# Designing a minibinder for an Aestuariivivens HEPN domain-containing protein

The target is a HEPN domain-containing protein from Aestuariivivens.

Target sequence: MKNQSTQLFEKAFKNLTEANKELYRPEEDIIAYSICKNSQMAIMNFLKGYLSKRGVNPDAYKTIDQLFDKCKTLNKNFEKIDLSNLNCTNHEMDSRYCHEVSKINTCFATANNLYAFLKDEKELTS

Starting binder sequence: SEEERERKRERILLRVALRFNQLMFDFLMSPGKEKLYEAYKKPRKEAEKKLKKIKEENEDASPDELREKMEKAAEEYFEKYKKEVKEEIKKQ

Computed backbone of the complex, before any changes:
Amino acid sequence: MKNQSTQLFEKAFKNLTEANKELYRPEEDIIAYSICKNSQMAIMNFLKGYLSKRGVNPDAYKTIDQLFDKCKTLNKNFEKIDLSNLNCTNHEMDSRYCHEVSKINTCFATANNLYAFLKDEKELTS
Amino acid sequence: SEEERERKRERILLRVALRFNQLMFDFLMSPGKEKLYEAYKKPRKEAEKKLKKIKEENEDASPDELREKMEKAAEEYFEKYKKEVKEEIKKQ
């Protein structure tokens, strides 16, 4: 049976993979919300996985910002990560009309960047 | 319509930028790579700036013309990026 941190990291990777699959659709069929939602879910699950690995109950935190703030108190290298531009998901969960393309790209790129950071920090293995 | 045209151009930017990040992600996650965060961070930001600049400099281009220019730029930059990542990893 896998521990909680490993399960959360695997879920984060699945979220990232789902966002990645959307990119292969014809450009008129791409659901921008799905890319952004899965990217943000990946970010949340990566941060939760890290907290769980460090013995912190991730359920005590409800938002990406709360999770990230706690991660920074445990490891100052998280200050290298920029999560400030994750706003494309506001208001319309099923919208194909998110006209802020750069924010969608930033969501996906930020999730990739966090994954690379955690891998470099050797945190994704127990 | 002009609204439809700009929507198509925006989705082209999205597709190309996200595909570039996908290719970089797949490349950086190969076994044996270390210090991937630093190797990934810089080229990603440079690529994003370049693609946005191409869209801005080609406001009169049709969606098809824009797509061709952006895809070519992304391909050229991806090849440069692969070389830079290999060099960065050697420094580690």

All structures and binding outcomes here are computed predictions, not measurements.

## Candidate 1

Problem: Does mutating binder glutamate 48 to glycine improve on the starting design, the current lead?

Solution: No, it is predicted to be on par, so the lead stays. Glu48, in helix 2, hydrogen-bonds to target Asn105, while glycine makes no lasting contact. That bond appears dispensable.

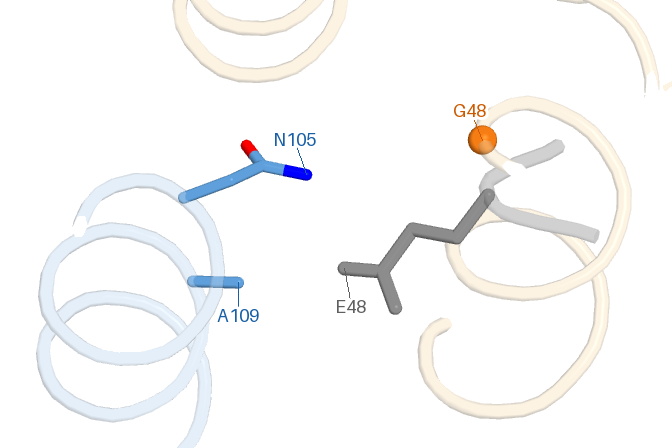
Glutamate 48 to glycine near target Asn105 and Ala109, with the old side chain gray, the new orange and target residues blue. Here and below, any dashes link polar atoms that lie close in one sampled model; only those that persist from model to model count as bonds in the text.

## Candidate 2

Problem: Is mutating binder leucine 18 to asparagine and phenylalanine 25 to tryptophan favourable for binding?

Solution: Unfavourable, by prediction. In helix 1, Leu18 rests against target Leu23, Ile35, Asn105 and Phe108, and Phe25 against target Phe13, Leu16 and Asn112. The variant cannot be placed reliably. Either added polarity at 18 or added bulk at 25 could be responsible.

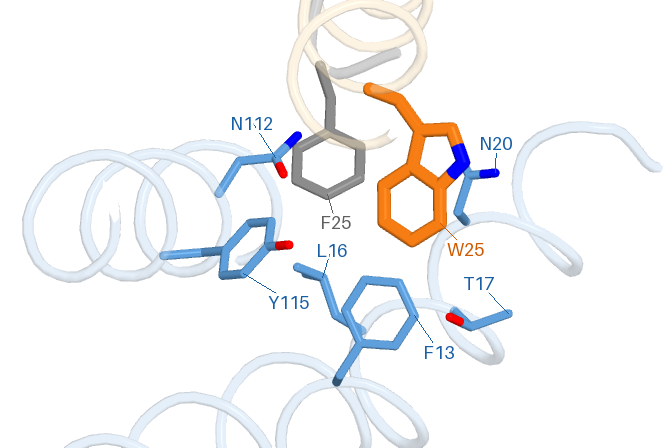
Phenylalanine 25 to tryptophan near target Phe13, Leu16 and Asn112.

## Candidate 3

Problem: What would you anticipate from mutating binder asparagine 21 to methionine?

Solution: A decline in predicted binding. Asn21, in helix 1, hydrogen-bonds to target Asn105 and touches Phe108. Methionine yields no dependable model of the complex, perhaps because it is longer and cannot supply that bond.

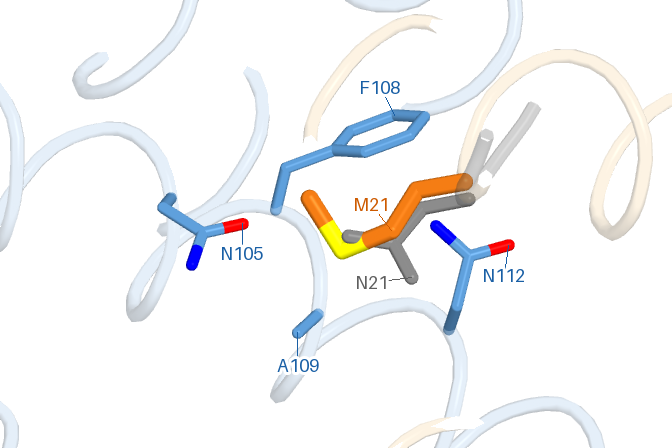
Asparagine 21 to methionine near target Asn105 and Phe108.

## Candidate 4

Problem: Good or bad for binding: binder leucine 18 to glutamate?

Solution: Bad, as modelled, and the binder's position becomes uncertain. Leu18 covers a largely nonpolar patch that includes target Leu23, Ile35 and Phe108. Burying a charge there would probably cost the side chain its surrounding water with little compensation.

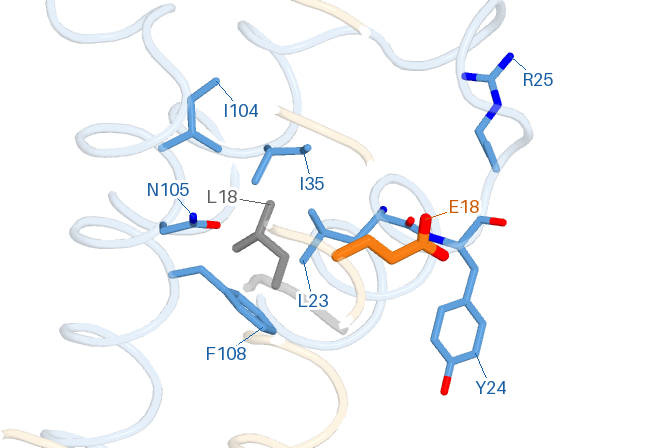
Leucine 18 to glutamate near target Leu23, Ile35 and Phe108.

## Candidate 5

Problem: Does mutating binder arginine 67 to tyrosine strengthen, weaken or preserve binding?

Solution: It weakens it, by this estimate. Arg67 reaches from helix 3 to form a salt bridge with target Glu27. Neutral tyrosine gives no trustworthy binding arrangement, suggesting that the charge pair helps position the binder.

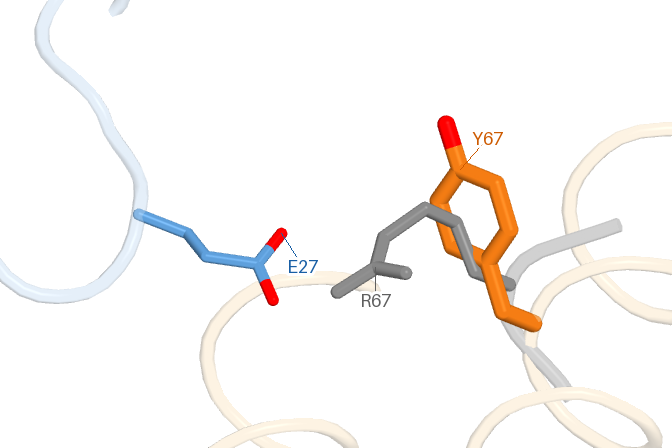
Arginine 67 to tyrosine near target Glu27, with the variant overlaid on the earlier pose.

## Candidate 6

Problem: Would mutating binder glutamate 34 to serine improve our hit?

Solution: Yes, a predicted improvement, and this becomes the current lead. Glu34, in the loop after helix 1, forms a salt bridge with target Lys122; serine only grazes target Lys80 and Asp120. The binder shifts, losing some contacts, but its Arg11, Arg15 and Met29 gain contacts with target Glu28, Ile30 and Lys119, respectively. The benefit may come from this reseating.

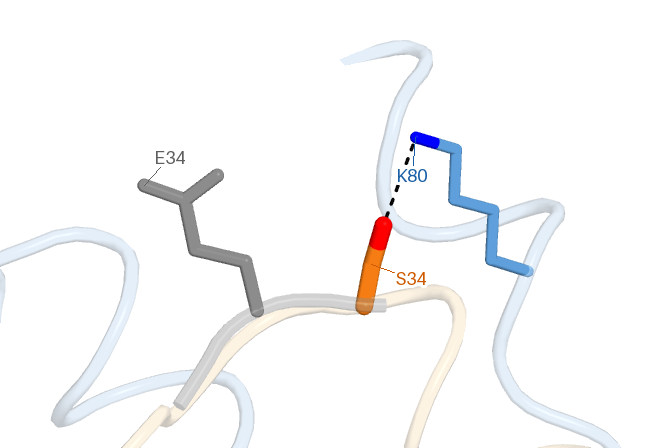
Glutamate 34 to serine near target Lys80, with the old binder overlaid on the new pose.

## Candidate 7

Problem: Does mutating binder glutamate 38 to aspartate improve on the current lead?

Solution: No, it is computed to be level, and is not kept. Glu38, in helix 2, just brushes target Lys80, and the shorter aspartate has no stable partner. There seems little to lose here.

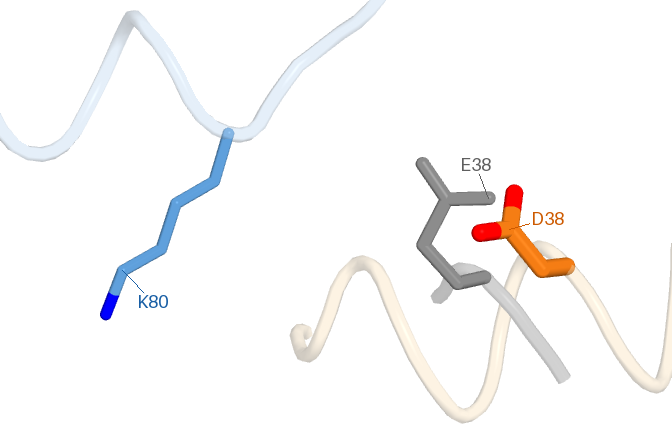
Glutamate 38 to aspartate near target Lys80.

## Candidate 8

Problem: Is mutating binder tyrosine 37 to leucine favourable or unfavourable for binding?

Solution: Neither; it looks neutral in the model, so tyrosine stays. Tyr37, in helix 2, lies against target Ile81, Ala116 and Phe117, while leucine reaches only Ala116. The ring may contribute less than its contacts suggest.

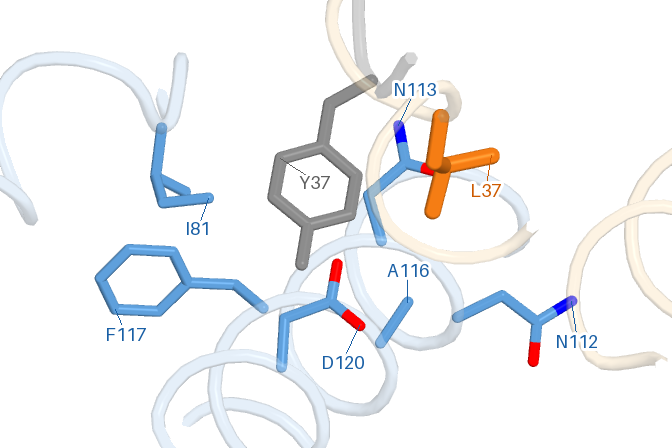
Tyrosine 37 to leucine near target Ile81, Ala116 and Phe117.

## Candidate 9

Problem: What outcome would you expect from mutating binder leucine 18 to isoleucine?

Solution: A predicted decline. Isoleucine keeps target Leu23 and Phe108 and picks up Asn105, but no longer reaches Ile35. Binder Asn21 also loses Phe108. Isoleucine is similarly nonpolar but branches closer to the backbone, so shape apparently matters here too.

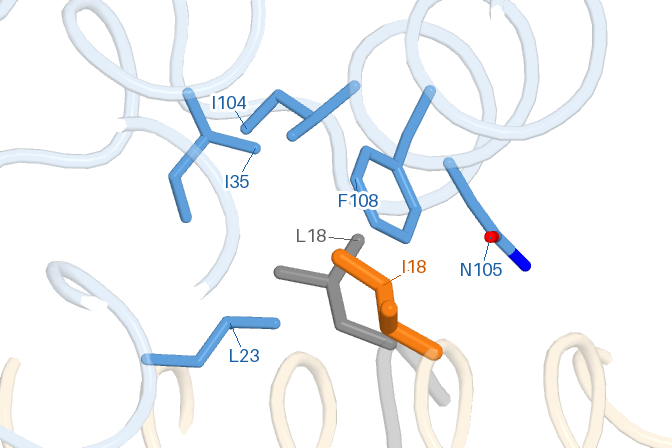
Leucine 18 to isoleucine near target Leu23, Ile35 and Phe108.

## Candidate 10

Problem: Good or bad for binding: binder tyrosine 40 to asparagine?

Solution: Good, by prediction, and it is carried forward. Tyr40, in helix 2, leans on target Ala109 and Asn113, whereas asparagine holds no steady contact. Binder Arg19 gains packing with target Tyr24, but other contacts disappear. These changes do not clearly explain the gain.

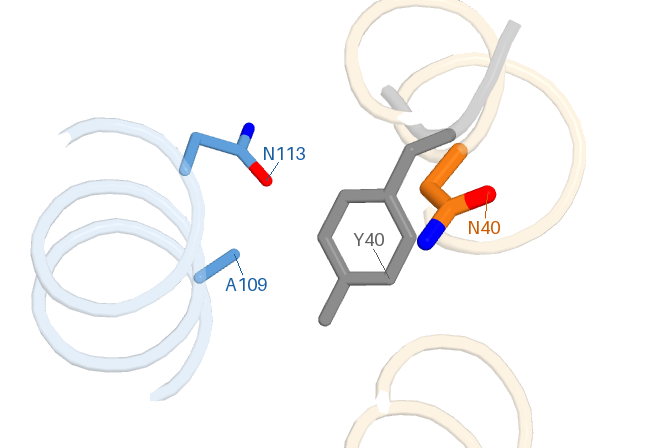
Tyrosine 40 to asparagine near target Ala109 and Asn113.

## Candidate 11

Problem: Does mutating binder arginine 11 to glutamate and asparagine 21 to leucine strengthen, weaken or preserve binding?

Solution: It weakens it greatly, by this estimate, leaving no reliable model of the complex. In helix 1, Arg11 hydrogen-bonds to the backbone of target Glu27 and Ile30, and Asn21 to target Asn105. Neither replacement can donate such bonds, and glutamate brings negative charge toward an acidic loop. Their separate effects are unknown.

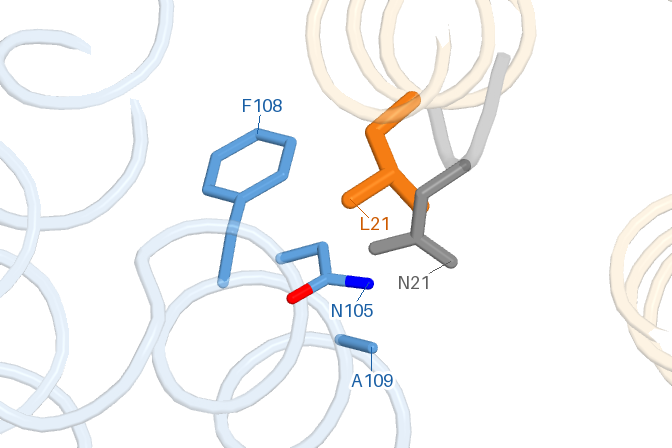
Asparagine 21 to leucine near target Asn105, Phe108 and Ala109.

## Candidate 12

Problem: Would mutating binder tyrosine 37 to asparagine improve our hit?

Solution: No, the model predicts a setback. Tyrosine touches target Ile81, Asn113, Ala116 and Phe117; asparagine keeps only Asn113, hydrogen-bonding to its backbone. Since leucine was tolerated, this lead may benefit from some nonpolar contact here, though that is tentative.

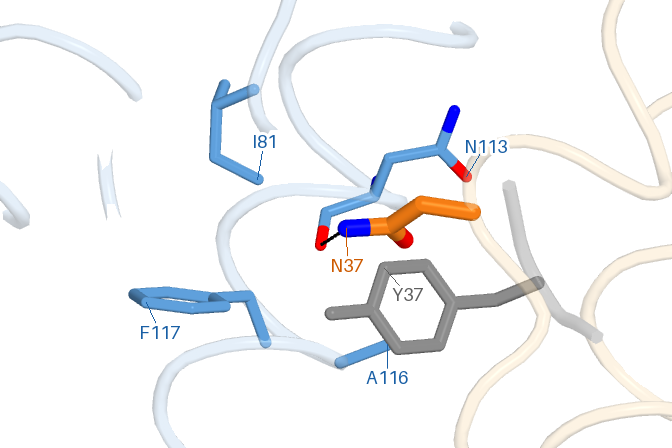
Tyrosine 37 to asparagine near target Ile81, Asn113, Ala116 and Phe117.

## Candidate 13

Problem: Does mutating binder arginine 15 to lysine and lysine 41 to asparagine improve on the current lead?

Solution: Yes, a computed improvement, and both mutations are kept. In helix 1, Lys15 trades arginine's salt bridge with target Glu27 for a hydrogen bond to the target's Arg25 backbone, still touching Ile30. In helix 2, position 41 loses its salt bridge with target Asp82 and only skims Ala109 and Asn113. Binder Asn21 regains target Phe108, while binder Arg11 loses its bonds to the target backbone. Neither mutation can be credited alone.

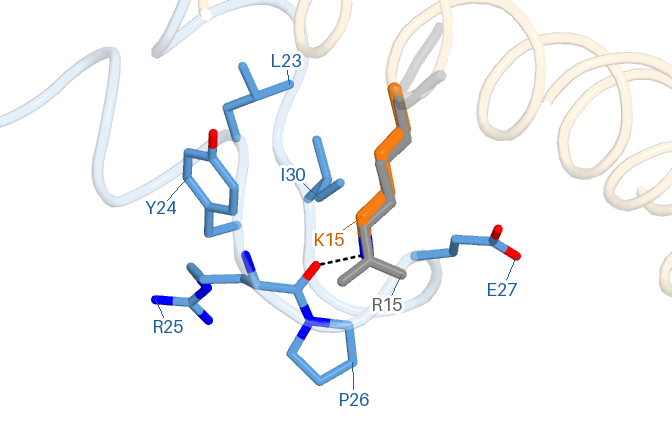
Arginine 15 to lysine near target Arg25, Glu27 and Ile30.

## Candidate 14

Problem: Is mutating binder glutamate 38 to asparagine favourable or unfavourable for binding?

Solution: Unfavourable in the prediction. Glu38 now rests against target Lys80; asparagine instead hydrogen-bonds to the backbone of Lys80 and Asp82. The new bonds do not explain a decline. Negative charge near Lys80 may matter, which would fit the earlier tolerance of aspartate.

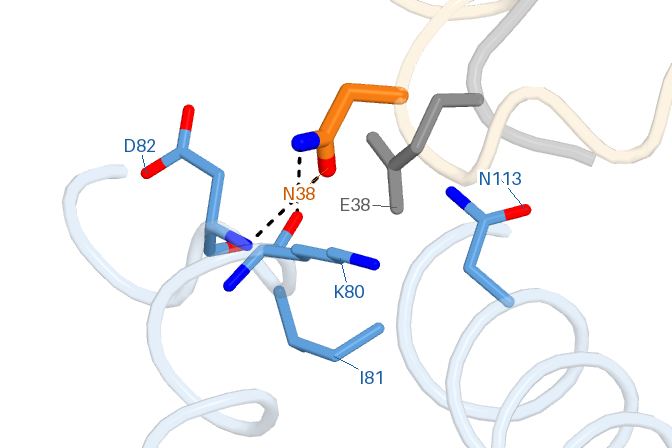
Glutamate 38 to asparagine near target Lys80 and Asp82.

## Candidate 15

Problem: What would you anticipate from mutating binder lysine 15 to serine and leucine 18 to proline?

Solution: A steep decline in predicted binding. Serine loses lysine's contacts with target Arg25 and Ile30. Proline keeps target Leu23 but gives up Ile35, Asn105 and Phe108, and, lacking a backbone NH, may distort helix 1. Either mutation could contribute.

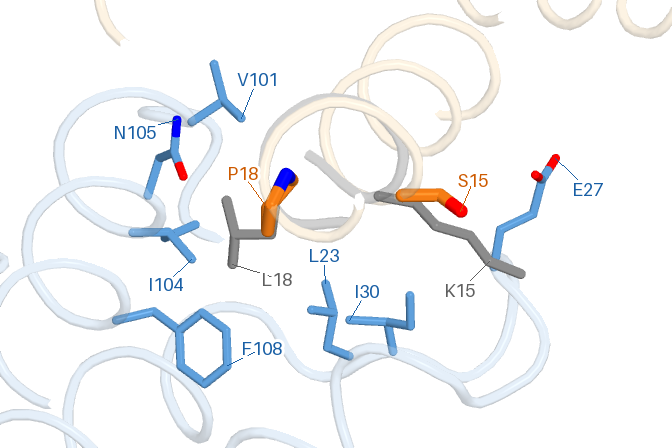
Leucine 18 to proline and lysine 15 to serine near target Leu23, Glu27, Ile30 and Phe108.

## Candidate 16

Problem: Good or bad for binding: binder asparagine 21 to threonine?

Solution: Good, as modelled, making this the current lead. Threonine preserves the hydrogen bond to target Asn105 and the packing with Phe108 and Ala109. Binder Gln22 gains contacts with target Asn20 and Leu23, and binder Arg11 recovers its bond to the target's Ile30 backbone. A compact side chain with both a hydroxyl and a methyl plausibly suits this partly polar site.

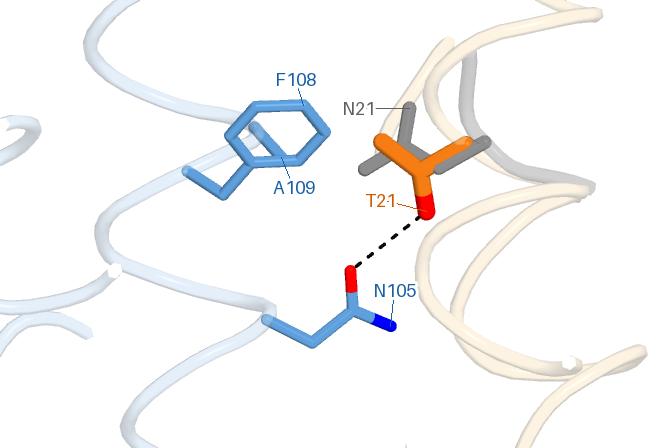
Asparagine 21 to threonine near target Asn105, Phe108 and Ala109.

## Candidate 17

Problem: Does mutating binder leucine 14 to methionine and glutamate 48 to lysine strengthen, weaken or preserve binding?

Solution: It weakens it, by this estimate. In helix 1, Met14 keeps target Ala32 and Val101 but exchanges Ile104 for Ile30. Lys48 keeps target Ser102 but loses the bond to Asn105, and binder Arg44 loses target Thr106. Glycine at 48 was tolerated, so altered packing at 14 or positive charge near Arg44 seems a likelier cause than the missing Asn105 bond.

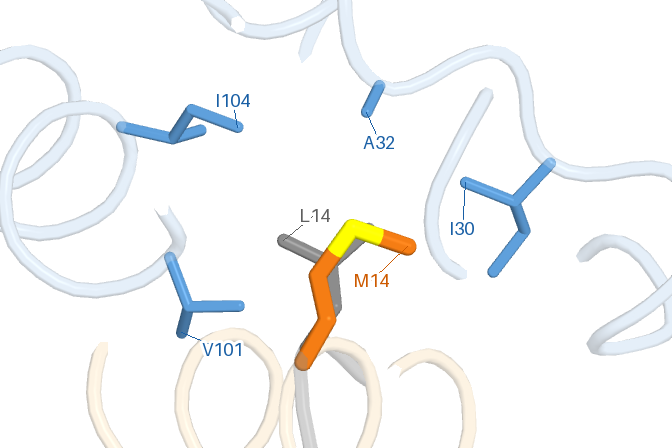
Leucine 14 to methionine near target Ile30, Ala32, Val101 and Ile104.

## Candidate 18

Problem: Would mutating binder tyrosine 37 to asparagine in the current lead improve our hit?

Solution: No, it is a lateral change in predicted binding, and is not adopted. Tyrosine touches target Ile81, Ala116, Phe117 and Asp120, and asparagine only Phe117. This mutation was a setback in candidate 12, so its cost may depend on the rest of the binder.

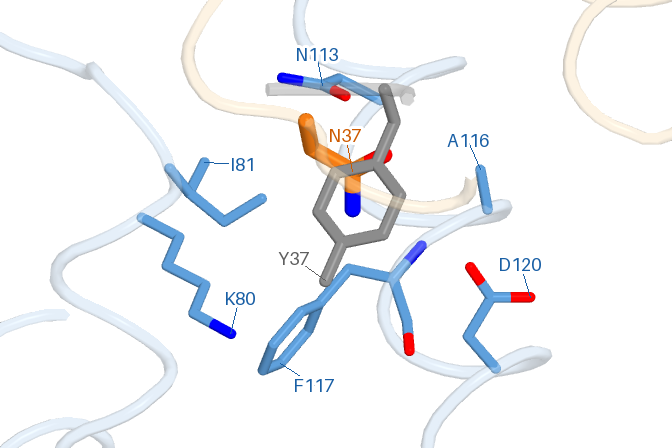
Tyrosine 37 to asparagine near target Ile81, Ala116, Phe117 and Asp120.

## Candidate 19

Problem: Does mutating binder lysine 35 to histidine and tyrosine 37 to asparagine improve on the current lead?

Solution: No, it is predicted to be on par, so the lead stands. In the loop, both lysine and histidine scarcely reach target Asp120. Asn37 gives up tyrosine's packing and only brushes target Asn113. This edge of the interface seems forgiving in this lead.

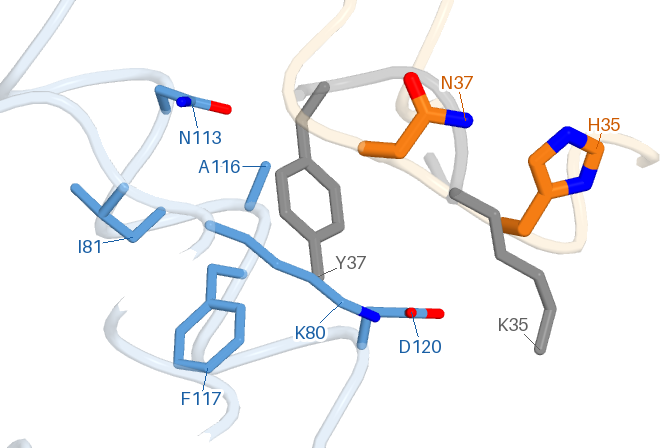
Tyrosine 37 to asparagine and lysine 35 to histidine near target Asn113, Phe117 and Asp120.

## What this target wants from a binder

The best design is candidate 16, predicted to bind far better than the start, with a confidently modelled interface. It carries arginine 15 to lysine, asparagine 21 to threonine, glutamate 34 to serine, tyrosine 40 to asparagine and lysine 41 to asparagine.

Final binder sequence: SEEERERKRERILLKVALRFTQLMFDFLMSPGKSKLYEANNKPRKEAEKKLKKIKEENEDASPDELREKMEKAAEEYFEKYKKEVKEEIKKQ

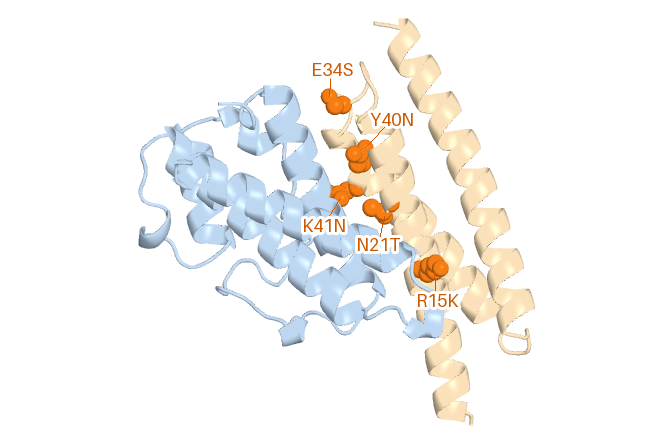
The final complex, with the target pale blue, the binder pale orange and side chains that differ from the start as orange spheres.

The predictions favor an interface carried by binder helix 1. Position 18 wants leucine against target Leu23, Ile35 and Phe108, and position 21 wants a small polar side chain, best threonine, that bonds to target Asn105. Binder Leu14, Phe25 and Met29 extend the nonpolar packing, though none is tested alone.

Around the target's Arg25 to Ile30 stretch, the favored design places positive side chains: Arg11 and Lys15 bond to the target backbone, and Arg67 pairs with target Glu27. Elsewhere it has small polar residues at binder positions 34, 40 and 41, with Ser34 ultimately bonding to target Asp120 and Asn40 to target Asn113. An acidic residue appears preferable at 38, while 37 is fairly tolerant in the final design.

The predictions argue against charge or altered branching at binder position 18, larger nonpolar residues at 21, and removing the charge at 67. They also caution against simply adding contacts, since several gains come with lost salt bridges or lost aromatic packing.